The binder, a nanobody, covers a patch of strands and neighbouring loops on a DUF4926 domain-containing protein from Rhodocyclales. This surface mixes hydrophobic and aromatic side chains with several acidic ones.

Target sequence: MKTLEVVATLCDYPEWHIGRSETGTVVEVLDGDHVLVEFAHRTGIAYATVPMPIGELIQLKDTPAAPSEWGDA

Starting nanobody: QVQLVESGGGLVQAGGSLRLSCAASGSTFSSYWMGWYRQAPGKQRDFLAVIYDSGGTVYADSVKGRFTISRDNAKNTAYLQMNSLKVEDTAVYYCAAFDFGGRLQLYWGQGTQVTVSS

Here is the predicted structure of the unmutated complex.
């Protein structure tokens, strides 16, 4: 899993207002099986940046060129 | 169950420094990832920094070079050293703990106010 990959959540995270199937962008690859994921609306304003286990995520696309590909979340 | 208590906030002049502490209850602190976030009035809570259980760190670009996250597992405490403070750093600062022992469990502290005056 690489930076700028688009992912979706497999579970709800109510403390972050992140629902199941919420989409985000990997902004950093962390140690082990974890990534830092930024969730943002189509306006570009991030509403959450969360370290997440890769097993909580599904990759939606191969390495996208720009974040605009996930802006409908 | 874990409880997090932040301390060290206060009023500081621009260019100054503060050190925040986050004391955690519980015997599993050494396995958590610890994070710092902040929230200014009318804004969403922003990510600042995370420190892994191994000691590795990641910072938001806005604070790289000025803020340092650290941990002391013997004291069950995470720290945020904040240097070269600016008025725009004024916010409530929150400690977070990430327990990856199954599905992600997320714990928050109560927050501590940091006010930077010019």
């Amino acid at each position: 899993m690489k930076t700028l990959e688009v992912v979706a959540t497999l579970c709800d995270y109510p403390e972050w207002h992140i629902g199941r199937s919420e989409t985000g962008t990997v902004v950093e690859v962390l140690d082990g099986d974890h990534v830092l994921v930024e969730f943002a609306h189509r306006t570009g304003i991030a509403y959450a940046t969360v370290p997440m286990p890769i097993g909580e995520l599904i990759q939606l696309k191969d390495t996208p060129a720009a974040p605009s590909e996930w802006g409908d979340a | 169950q874990v409880q997090l208590v932040e301390s060290g906030g206060g009023l500081v002049q621009a260019g100054g420094s503060l050190r925040l502490s986050c004391a955690a209850s519980g015997s599993t602190f050494s396995s958590y990832w610890m994070g710092w976030y902040r929230q200014a009035p009318g804004k969403q809570r922003d990510f600042l920094a995370v420190i892994y259980d191994s000691g590795g760190t990641v910072y938001a670009d806005s604070v790289k070079g000025r803020f340092t996250i650290s941990r002391d597992n013997a004291k069950n405490t995470a720290y945020l050293q904040m240097n070269s403070l600016k008025v725009e750093d004024t916010a409530v600062y929150y400690c977070a703990a990430f327990d990856f022992g199954g599905r992600l469990q997320l714990y928050w502290g109560q927050g501590t106010q940091v006010t930077v005056s010019s």

Residues are numbered sequentially along each chain, not by an antibody scheme. Structures and outcomes alike are computed, not measured: every verdict on binding rests on a predicted interface. Each step changes the parent, the best design so far, which is initially the starting nanobody.

## Step 1: CDR1 and CDR3

What does W33Q/F100R/L106V do? The predicted effect is negative. In the parent, W33 and F100 flank target P51 and H34, while L106 touches target W16. Replacing both rings with polar groups plausibly weakens this cover, but the variant has no reliable placement, and no single change can be blamed.

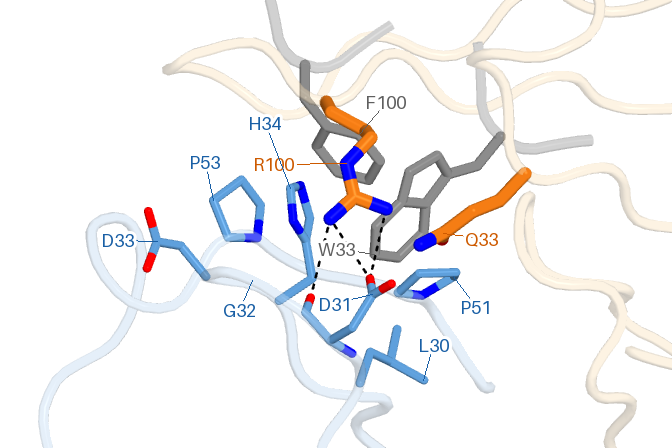
F100R and W33Q near target L30, H34, P51 and P53, with old side chains gray, new ones orange and target residues blue. Dashes in these pictures mark polar contacts in a single prediction; the text follows the consensus of the predictions, so the two can differ.

## Step 2: Position 54

How does S54R fare in CDR2? The prediction is essentially unchanged, so the parent stays. Serine's hydrogen bond to target D31 disappears and arginine finds no lasting partner, suggesting that this bond matters little.

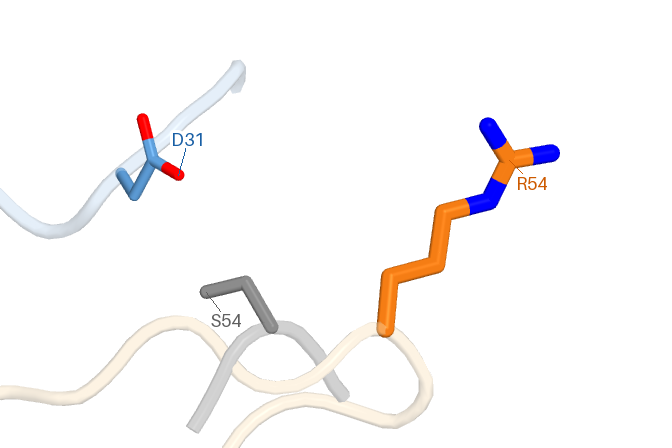
S54R beside target D31.

## Step 3: CDR2 and CDR3

What follows from Y52L/S54Y/F98M? A predicted loss. The parent's Y52 lies against target L30 and D31, S54 bonds to that aspartate, and F98 meets target P51. The variant cannot be placed with confidence, leaving the cause unresolved.

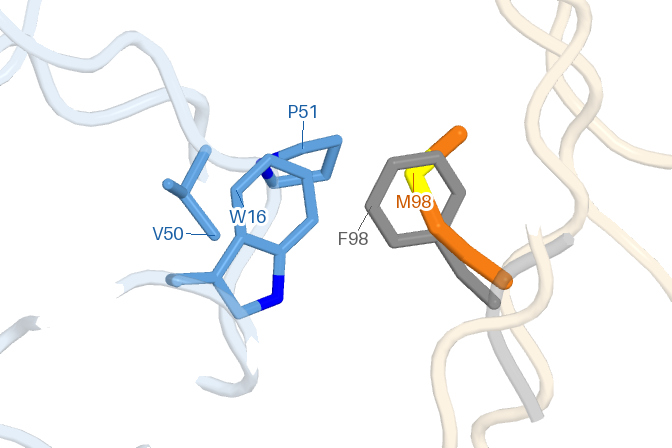
F98M near target W16, V50 and P51.

## Step 4: Position 100

Does F100Y, an added hydroxyl in CDR3, matter? The predicted effect is neutral, and the parent is kept. However, the binder sits differently. Phenylalanine covers target H34, P51, M52 and P53, whereas tyrosine meets target T9, M52 and E56, hydrogen-bonding to the glutamate.

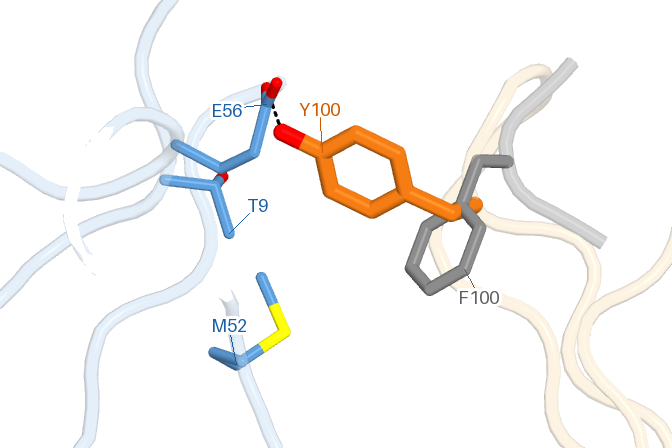
F100Y with target T9, M52 and E56, the old binder laid onto the new pose.

## Step 5: Position 98

What happens with F98D in CDR3? The predicted effect is negative. Phenylalanine rests on target P51, while the aspartate variant yields no dependable pose. A small, charged group probably suits this nonpolar spot poorly.

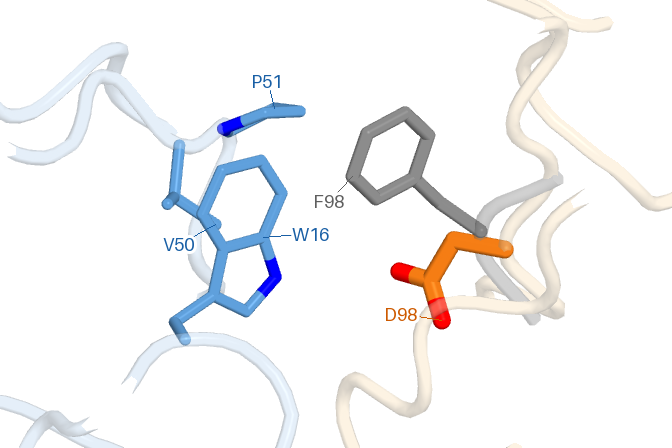
F98D near target W16, V50 and P51, the variant laid onto the parent's pose.

## Step 6: Positions 52, 100 and 106

How does Y52D/F100W/L106W compare? It brings a predicted loss, with no trustworthy pose. Aspartate at 52 could repel target D31, and tryptophans could crowd the sites at target P51 and W16, but these possibilities cannot be separated.

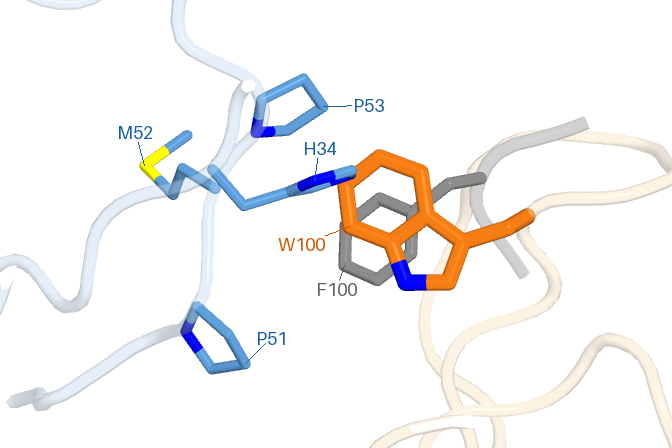
F100W near target H34, P51, M52 and P53, the variant laid onto the parent's pose.

## Step 7: Position 52

What does Y52K do in CDR2? The predicted effect is positive, and K52 enters the parent. Tyrosine leans on target L30 and D31; lysine keeps touching L30 and hydrogen-bonds to its backbone. Binder L104 also gains a backbone hydrogen bond to target E56. A flexible, positively charged donor seems to suit this acidic edge.

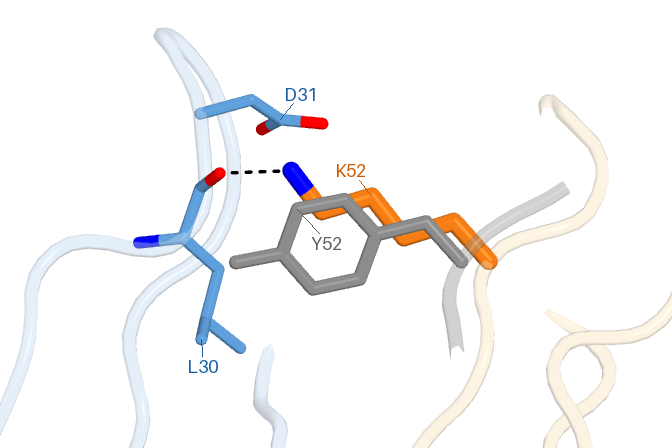
Y52K beside target L30 and D31.

## Step 8: Position 106

And L106T in CDR3? This is a large predicted gain, carried forward. Leucine only rests against target W16. Threonine touches both target E15 and W16, hydrogen-bonding to W16 and, through backbone, to E15. Framework Q44 also reaches target A46. A small polar side chain apparently fits this loop more closely.

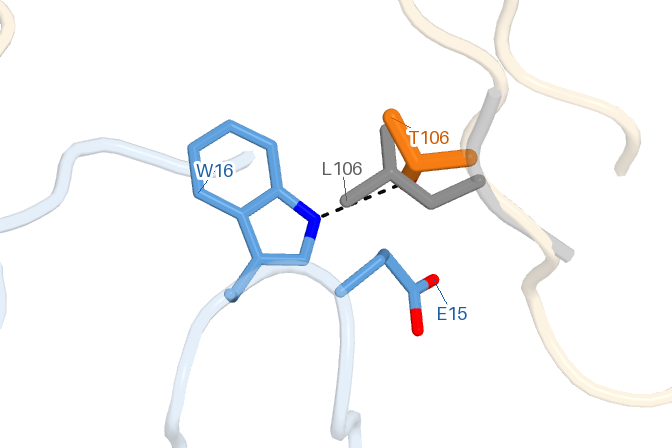
L106T beside target E15 and W16.

## Step 9: Position 106

What comes of T106I? A large predicted loss. Isoleucine still touches target E15 and W16, but both hydrogen bonds vanish, and a new one from binder R103 to the backbone of target D12 does not compensate. Both side chains are beta-branched, so threonine's hydroxyl or smaller size probably makes the difference.

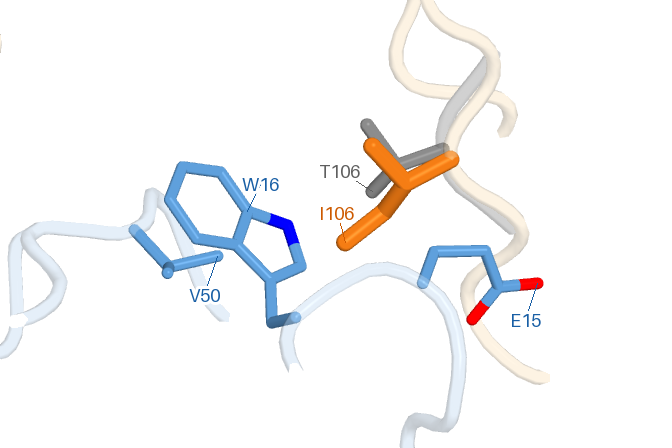
T106I near target E15, W16 and V50.

## Step 10: Positions 32, 58 and 105

How does Y32L/V58Y/Q105R fare? The predicted effect is positive, and all three join the parent. Position 32 in CDR1 has no persistent contact before or after. Y58 keeps valine's contacts with target E28 and L30 and adds a hydrogen bond to the L30 backbone. In CDR3, R105 forms a salt bridge with target E15, which glutamine only grazes.

Elsewhere, binder K52 trades packing against target L30 for a salt bridge with target D31, and framework W108 bonds to the backbone of target E15. The credit cannot be divided among the changes.

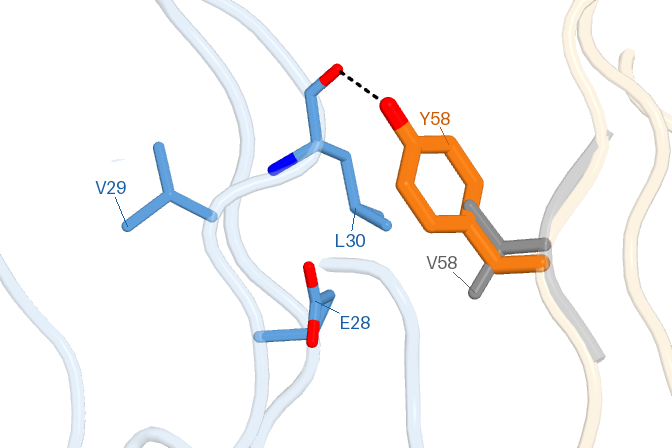
V58Y beside target E28, V29 and L30.

## Step 11: Position 58

Does Y58W make a difference? The prediction holds level, and Y58 stays. Tryptophan still covers target E28 and L30, although binder positions 58 and 52 both lose their hydrogen bonds to the L30 backbone. Either those bonds add little or the larger ring compensates.

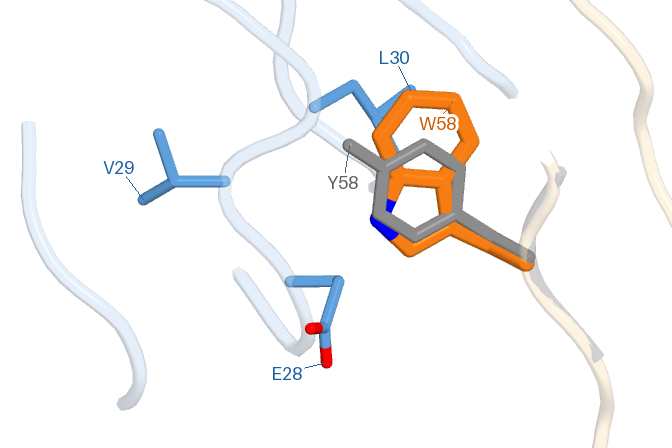
Y58W beside target E28, V29 and L30.

## Step 12: Position 106

What does the reversion T106L do in this parent? Its predicted effect is negative. Leucine touches target Y13 and W16 but forfeits the hydrogen bonds to target E15 and W16. Binder F100 gains contact with target M52, yet threonine's polar fit appears to be worth more.

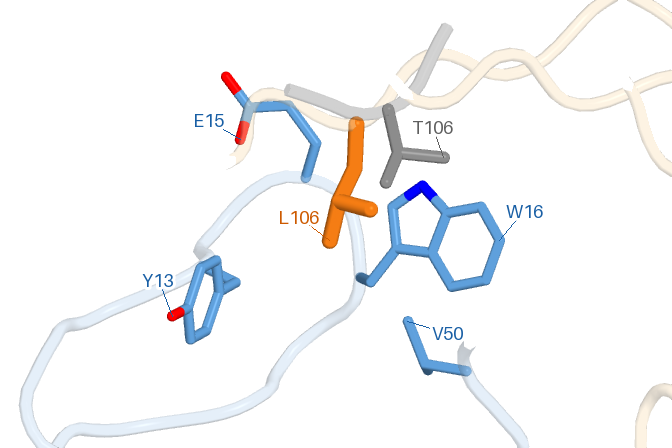
T106L near target Y13, E15, W16 and V50.

## Step 13: Position 100

What is the result of F100A? A large predicted loss. The ring spans target H34, P51 and P53, whereas alanine merely brushes H34. Binder W108 also loses its bond to the backbone of target E15. A methyl group is probably too small to cover this patch.

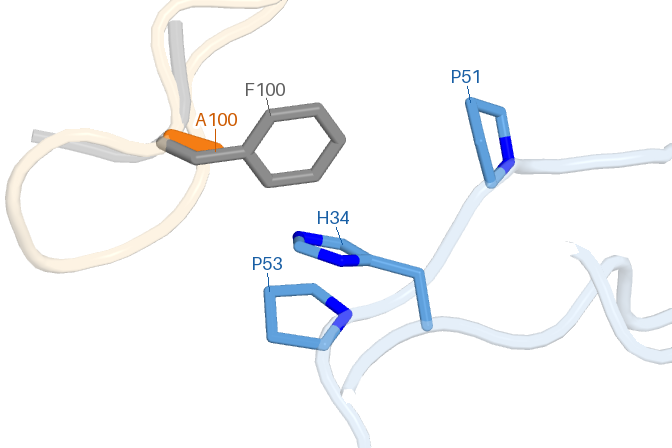
F100A near target H34, P51 and P53.

## Step 14: Positions 33, 58 and 106

How does W33D/Y58V/T106Q perform? The predicted effect is strongly negative, and no convincing pose emerges. The changes remove the tryptophan over target L30, H34 and P51, the tyrosine bonded to target L30, and the threonine bonded to target E15 and W16. Any of them could contribute.

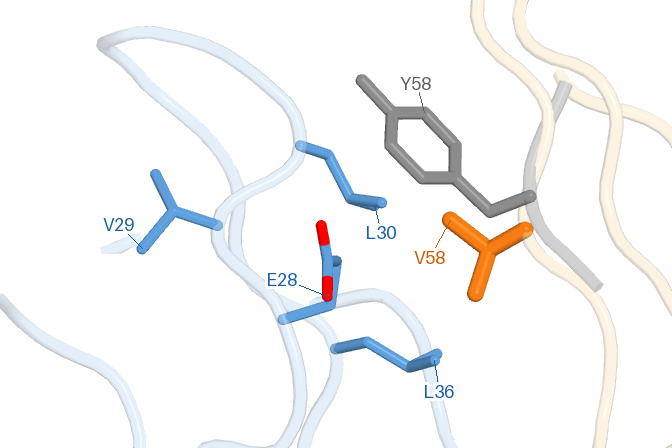
Y58V near target E28, V29, L30 and L36.

## Step 15: Position 104

What about L104P in CDR3? It gives a large predicted loss. Leucine contacts target Y13 and P53 and makes a backbone hydrogen bond to target E56. Proline touches P53 and E56 but loses Y13 and the bond. Its rigid ring and missing backbone NH may both count against it.

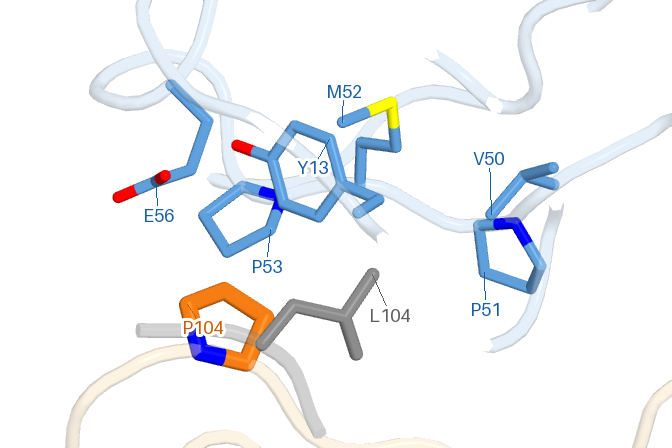
L104P near target Y13, P51, P53 and E56.

## Step 16: Positions 58, 100 and 104

Where does Y58W/F100V/L104Y land? At a large predicted loss. V100 keeps target H34 and P53 but leaves P51. Y104 touches target Y13, M52, P53 and E56, exchanging the E56 bond for one to the P51 backbone. Binder positions 52 and 58 stop bonding to target L30, while binder Q44 and R103 lose target A46 and C11, respectively. Since Y58W alone is neutral, suspicion falls on the CDR3 pair.

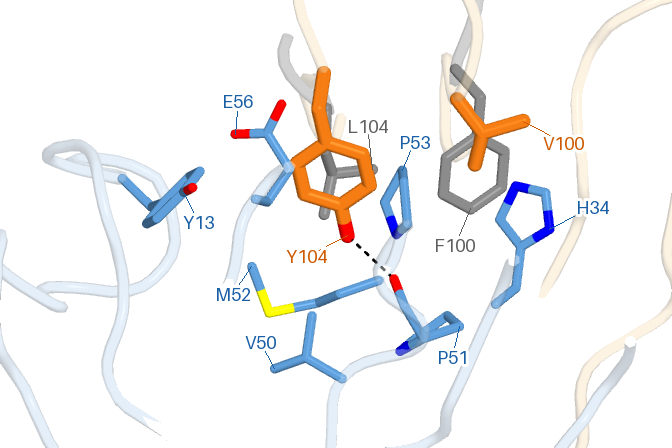
L104Y and F100V near target Y13, H34, P51, P53 and E56.

## Step 17: Position 105

Does R105K shift anything? There is neither a predicted gain nor a predicted loss, and R105 remains. Lysine makes only glancing contact with target E15, so arginine's salt bridge looks dispensable, at least while the positive charge is kept.

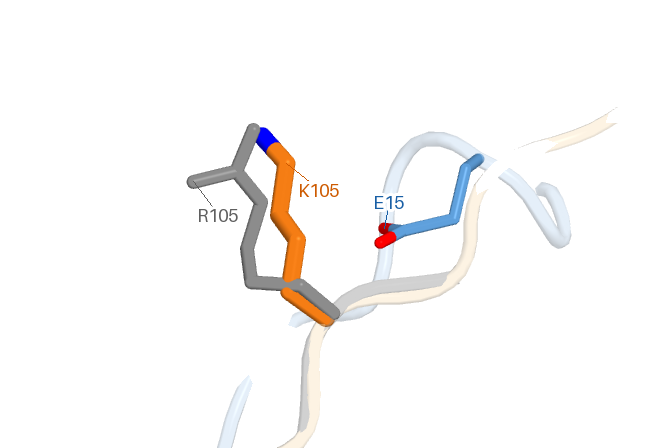
R105K beside target E15.

## Step 18: Position 33

What does W33N do in CDR1? The predicted effect is negative. Asparagine keeps target L30 and bonds to the backbone of target D31, but gives up target H34 and P51. Binder K52 swaps its bond to target L30 for a salt bridge with target E28, and binder Q44 loses target H41 and A46. The new contacts seemingly cannot replace tryptophan's broad face.

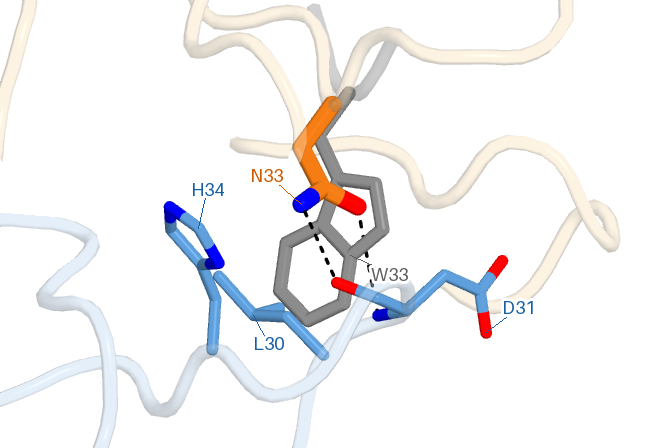
W33N with target L30, D31 and H34, the old binder laid onto the new pose.

## Step 19: Position 104

How does L104K turn out? It is a predicted loss. Lysine touches target E15 but abandons target Y13, P53 and the backbone bond to target E56. Binder R105 gains a salt bridge with target E56 and a backbone bond to E15, while binder R103 leaves target C11. Hydrophobic contact appears more useful here than added charge.

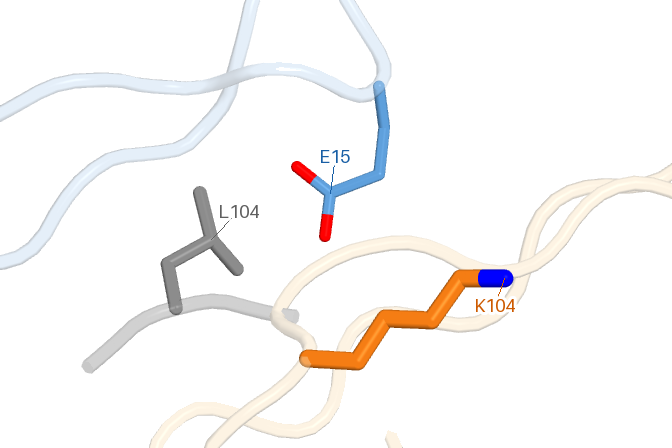
L104K beside target E15, the old binder laid onto the new pose.

## What the predictions favor

The best design comes from step 10 and carries Y32L/Y52K/V58Y/Q105R/L106T. It shows a large predicted gain over the start, with a confidently modelled interface.

Final sequence: QVQLVESGGGLVQAGGSLRLSCAASGSTFSSLWMGWYRQAPGKQRDFLAVIKDSGGTYYADSVKGRFTISRDNAKNTAYLQMNSLKVEDTAVYYCAAFDFGGRLRTYWGQGTQVTVSS

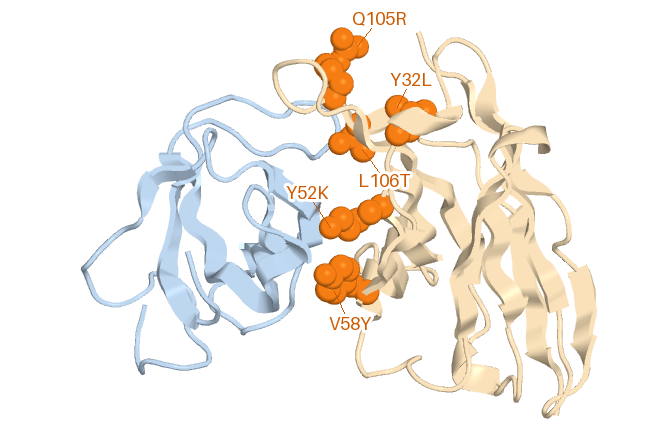
The whole final complex, with the target pale blue, the binder pale orange and side chains that differ from the start as orange spheres.

The predictions favor aromatic side chains at binder positions 33, 98 and 100, covering target P51 and its neighbours H34, P53, L30 and W16. They also favor leucine at 104, against target Y13 and P53, with its backbone bonded to target E56. Framework Y37, Q44, F47 and W108 extend the interface, though none is varied here.

Around that core, the predictions prefer small, hydrogen-bonding threonine at 106 for target E15 and W16, and lysine at 52 for target L30 and D31. Position 58 accepts tyrosine or tryptophan, 105 accepts arginine or lysine, and 54 accepts serine or arginine.

The predictions argue against small or charged replacements for the core rings, proline or lysine at 104, and leucine or isoleucine at 106. Although the target surface is acidic, positive charge is not expected to help where it displaces hydrophobic packing.